The surface covered by this nanobody, on an HxlR-family transcriptional regulator from Bacteroidota, had two parts: a helical face bearing arginines and polar side chains, and a pair of strands joined by a loop rich in proline and leucine. All structures and binding outcomes here were computed, and none was measured.

Target sequence: MYIPKIEKHYDCGIKVTMDIIGGKWKPCIINNIYKGIKRPSDLQRAIPYASRRSLNTQLSELIEHGVIQKKVYPVLPLKVEYELTEFGNCLLPLTLHMEQWGNEHKDQFFAMLDGNAVLKED

Starting nanobody, numbered sequentially rather than by an antibody scheme: EVQLVESGGGLVQPGGSLRLSCAASGFSFDLIDAIGWVRRAPGKGEELVAYIVLDDGSTDYADSVKGRFTISADISKNTAYLQMNSLRVEDTAVYYCAKTDLWAEDGSDHWGQGTLVTVSS

The first design was S58T+T100N+D109V. S58 in CDR2 had no stable contact, while in CDR3 T100 lay against target P77 and L78, hydrogen bonding to the L78 backbone, and D109 rested on P77. Following these substitutions, the target was predicted to be bound better than by the starting nanobody. N100 and V109 kept the same contacts, and T58 grazed target K70. Valine may suit a proline neighbour better than a carboxylate does, but no substitution was tested alone. This design became the parent sequence.

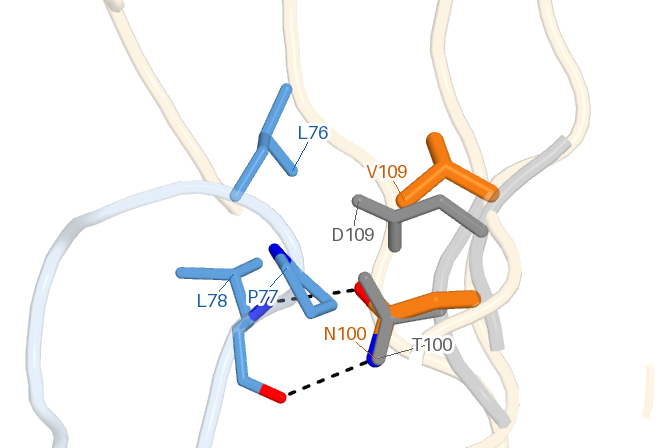
T100N and D109V beside target L76, P77 and L78, with old side chains gray, new ones orange and target residues blue. Each close-up shows one of several predicted models, with close polar atoms joined by dashes; the text goes by what most predictions agree on, which may be fewer bonds.

L31Y+D56A+L102F changed L31 in CDR1, which had no regular partner, D56 in CDR2, salt-bridged to target K70, and L102 in CDR3, against target L78 and V80. When introduced together, they impaired predicted binding. Y31 brushed target R53 and N56 and F102 added P40, but position 56 lost its salt bridge, one plausible cost. The parent sequence was kept.

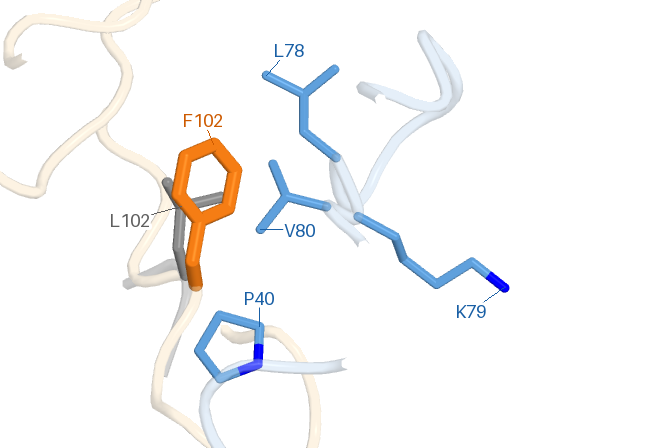
L102F with target P40, L78, K79 and V80.

V53L lengthened a CDR2 side chain that only just reached target K70 and V72. The variant was predicted to perform better than the parent sequence. L53 settled against K70, suggesting that the extra carbon improved the fit along the lysine's hydrocarbon stem. V53L was carried forward.

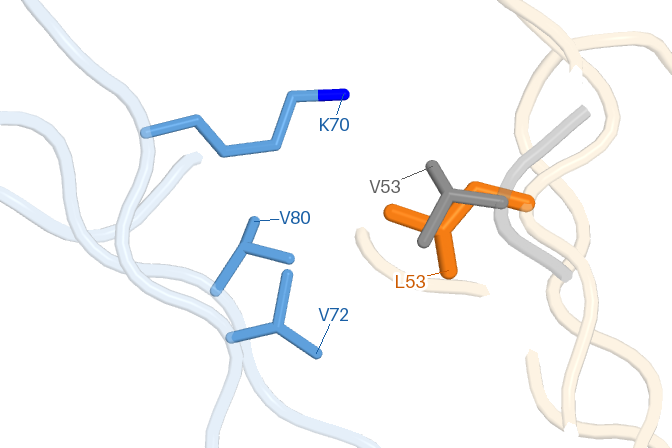
V53L with target K70, V72 and V80.

W103Y+A104S+G107D lay within CDR3. W103 covered target P40, Q44, R52, L55, N56 and L59 on the helical face, while A104 skimmed target S41 and G107 skimmed target P77. The target was expected to be bound about as well as by the parent sequence, which was retained. Y103 gave up Q44 and L59, whereas D107 pressed against P77 and formed a salt bridge with target K79. Gains and losses may have cancelled, or each may have been small.

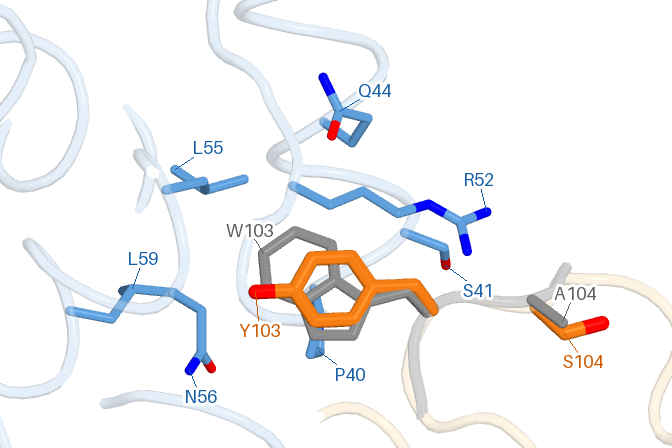
W103Y and A104S near target P40, S41, R52 and N56.

Y51K replaced the CDR2 tyrosine lying across target V72, P74 and L78. In this binder, it severely impaired predicted binding and was dropped. K51 still met V72 and L78 and hydrogen bonded to the target Y73 backbone, but lost P74. Elsewhere, binder A98 and E105 lost their respective contacts with target L76 and S41. A flexible, charged chain was probably a poor replacement for a ring on this nonpolar patch.

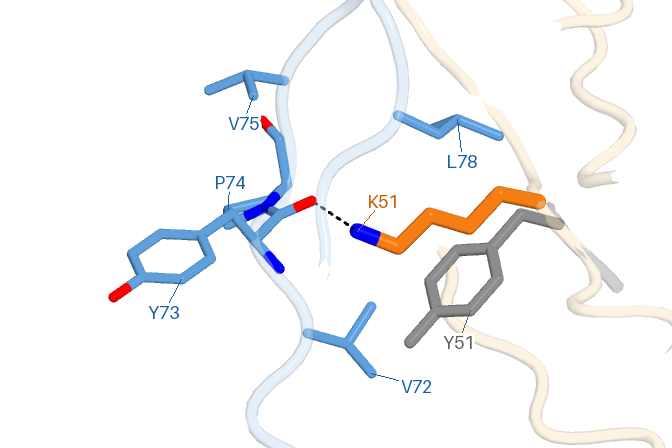
Y51K with target V72, Y73, P74 and L78.

A34F+D101Y+L102F altered A34 in CDR1, which touched target L78, D101 in CDR3, salt-bridged to target R52, and L102, against target L78 and V80. The variant performed far worse in prediction than the parent sequence. Y101 only grazed R52, F102 traded L78 for target P40, and binder Y51, A98 and N100 each lost contact with part of the target loop. The missing salt bridge and crowding by larger rings could both have contributed.

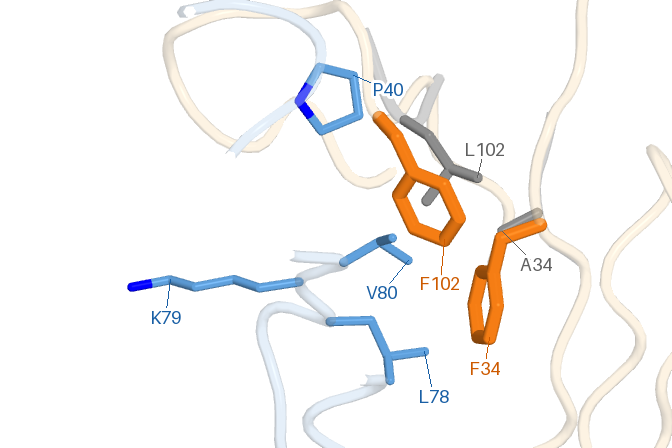
L102F and A34F with target P40, L78, K79 and V80.

I35N+Y51L+A104S changed I35 in CDR1, at the fringe of target L78, along with Y51 on its nonpolar patch and A104 near target S41. Following these substitutions, the target was predicted to be bound far worse than by the parent sequence. L51 retained the tyrosine's partners, N35 made no lasting contact, and neighbouring packing was rearranged, with both gains and losses. The contacts did not clearly explain so large a decline.

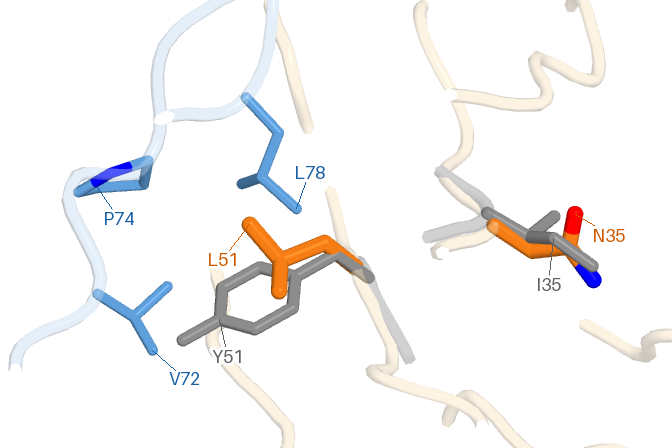
Y51L and I35N with target V72, P74 and L78.

W103F put a smaller ring in place of the tryptophan spanning the helical face. On its own, it had essentially no effect on predicted binding, and the parent sequence stayed. F103 held target P40, R52, L55 and N56 but not Q44 or L59, and binder I32 gained contact with N56. A single aromatic ring apparently supplied most of what this site needed.

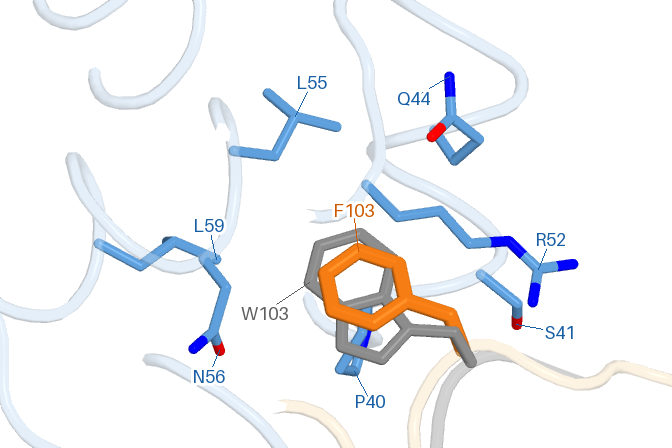
W103F among target P40, Q44, R52, L55, N56 and L59.

A34W+Y51L+W103D involved both parts of the surface, since A34 and Y51 met target L78 and W103 covered the helices. Against the target, the variant was computed to perform far worse than the parent sequence. No reliable bound arrangement emerged, so new contacts could not be assigned. Added bulk at 34, a lost ring at 51 and a charge at 103 were all possible causes.

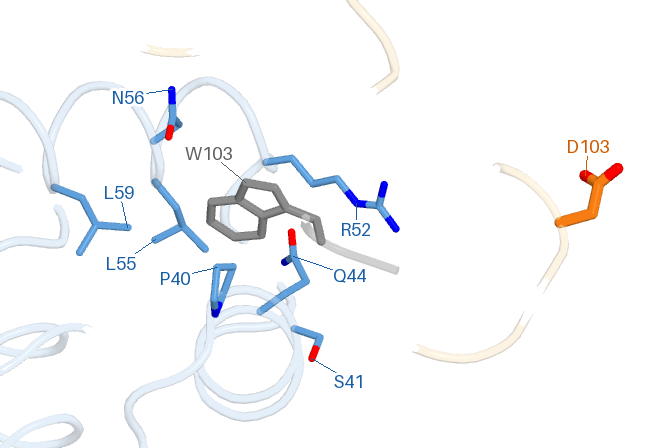
W103D, with the variant overlaid on the parent's pose, near target P40, R52 and N56.

W103L exchanged the same tryptophan on the helical face for a branched aliphatic residue. Following this substitution, the target was expected to be bound worse than by the parent sequence. L103 reached only target P40 and R52. Given that phenylalanine had been tolerated, hydrophobicity alone seemed insufficient, and a flat ring extending to target N56 probably mattered.

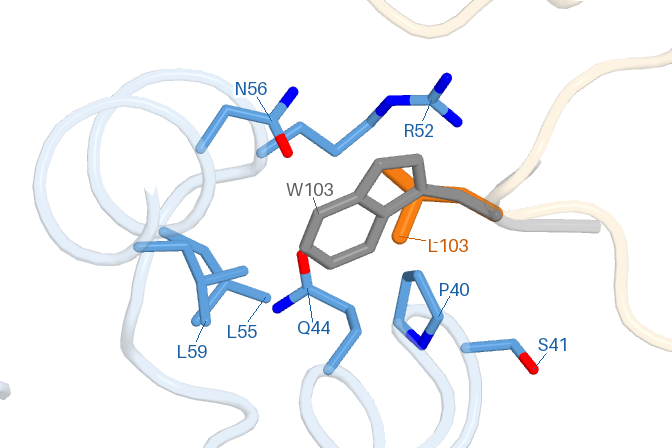
W103L among target P40, R52, L55 and N56.

Y51F+N100E+A104K changed Y51 on target V72, P74 and L78, N100 on target P77 and L78, and A104 beside target S41. Together they greatly impaired modelled binding. F51 and E100 preserved the earlier contacts, including the backbone hydrogen bond, and K104 lightly touched target S41 and R52. Binder A34, A98 and E105 lost packing. A lysine near an arginine, or a carboxylate on the nonpolar loop, may have been costly, so the missing tyrosine hydroxyl could not be singled out.

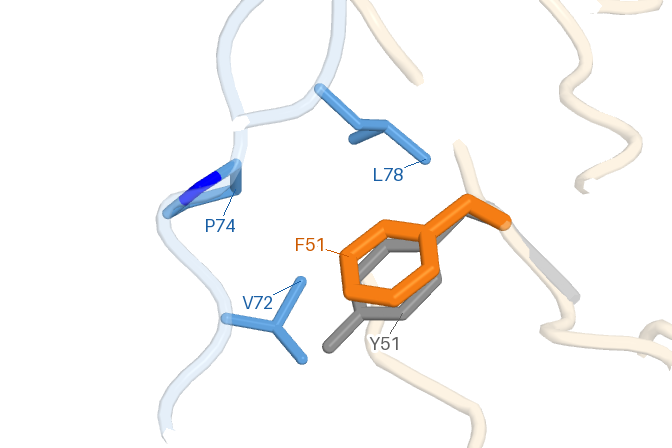
Y51F with target V72, P74 and L78.

W103E placed an acid where tryptophan had lain against target R52 and its helical neighbours. The variant was predicted to perform far worse than the parent sequence. E103 found no stable partner and the nanobody shifted, breaking the salt bridge from binder D101 to R52. Binder D30 and D33 made new contacts on the helical face, evidently without compensating. Despite the arginine, this site seemed to favor a broad ring over an opposite charge.

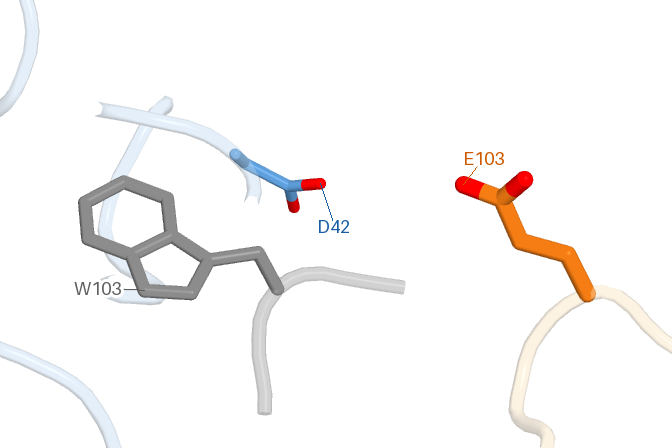
W103E, with the parent overlaid on the variant's pose, and target D42.

I35D+D55T+A98G altered I35 near target L78, D55 in CDR2, salt-bridged to target K70, and A98 in CDR3, against target L76. The target was predicted to be bound about as well as by the parent sequence, which was kept. T55 lost the bridge and brushed target N56, G98 scarcely reached L76, and D35 remained peripheral. New interactions may have offset the losses: binder D33 paired with target R52, binder L48 met L76, and binder T58 hydrogen bonded to K70.

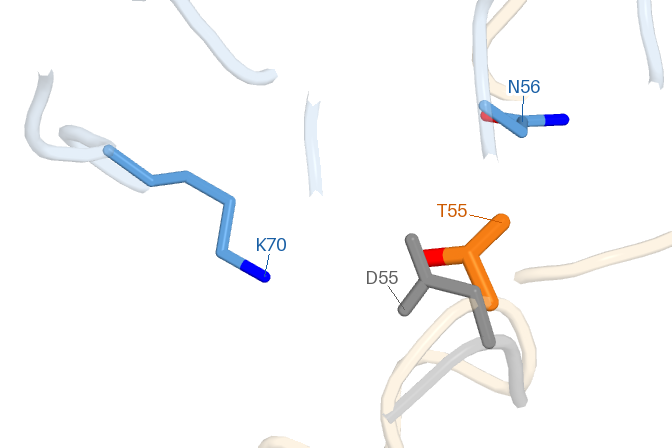
D55T with target N56 and K70.

I32S+D55W+W103Y changed I32 in CDR1, which skimmed target R52, D55, paired with target K70, and W103 on the helical face. When introduced into this binder, they improved predicted binding. W55 lay against target N56 and T57, hydrogen bonding to the N56 backbone and to target S60. Y103 covered target P40, Q44, R52 and N56 and also hydrogen bonded to N56, while S32 made only light contact. Binder T58 hydrogen bonded to K70. Since W103Y had earlier been part of a neutral design, W55 was a plausible contributor, though it was never isolated. All three substitutions entered the parent sequence.

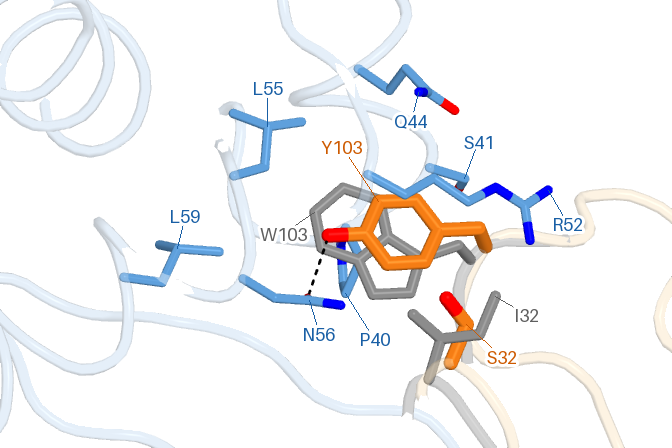
W103Y and I32S near target P40, Q44, R52 and N56.

A34F enlarged the CDR1 alanine that touched target L78. The variant performed worse in prediction than the new parent sequence and was not kept. F34 reached target V72 and V80 as well as L78, and further contacts appeared elsewhere, so lost contacts did not account for the result. The ring may have crowded a space better suited to a methyl group.

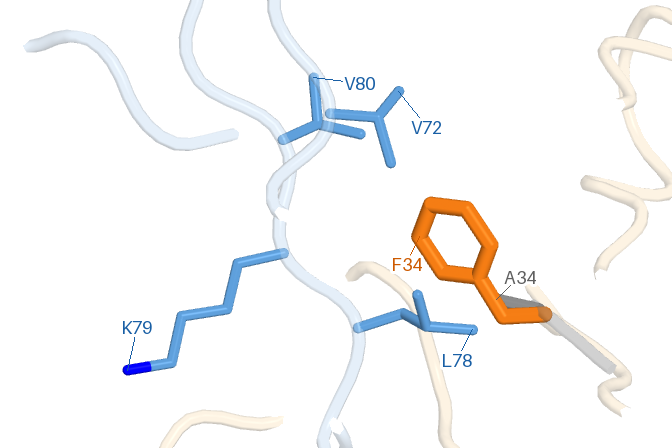
A34F with target V72, L78, K79 and V80.

The best design overall was I32S+V53L+D55W+S58T+T100N+W103Y+D109V. It had a confidently modelled interface and was predicted to bind far better than the starting nanobody.

Final sequence: EVQLVESGGGLVQPGGSLRLSCAASGFSFDLSDAIGWVRRAPGKGEELVAYILLWDGTTDYADSVKGRFTISADISKNTAYLQMNSLRVEDTAVYYCAKNDLYAEDGSVHWGQGTLVTVSS

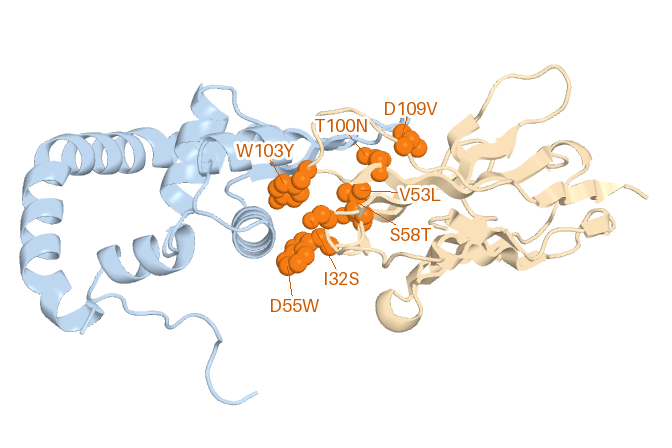
The whole final complex, with the target pale blue, the binder pale orange and side chains that differ from the start as orange spheres.

For this target, the predictions favored a largely nonpolar cradle around the strands and loop from V72 to V80. On the binder, this comprised tyrosine at 51, a small residue at 34, A98, L102 and V109, and framework V38, L48 and W111, with N100 hydrogen bonding to the loop backbone. Target K70 was best served by binder leucine at 53, alongside an acid at 56 and threonine at 58. The helical face favored an aromatic ring at binder 103. In the best design this was tyrosine, joined around target N56 by tryptophan at 55, while binder D101 and E105 paired with target R52 and R45.

The clearest things to avoid, from single substitutions, were lysine at 51, leucine or glutamate at 103, and phenylalanine at 34. Other replacements of Y51, and removal of the acids at 56 or 101, also accompanied weaker predicted binding, but only in combinations, which left their individual costs uncertain.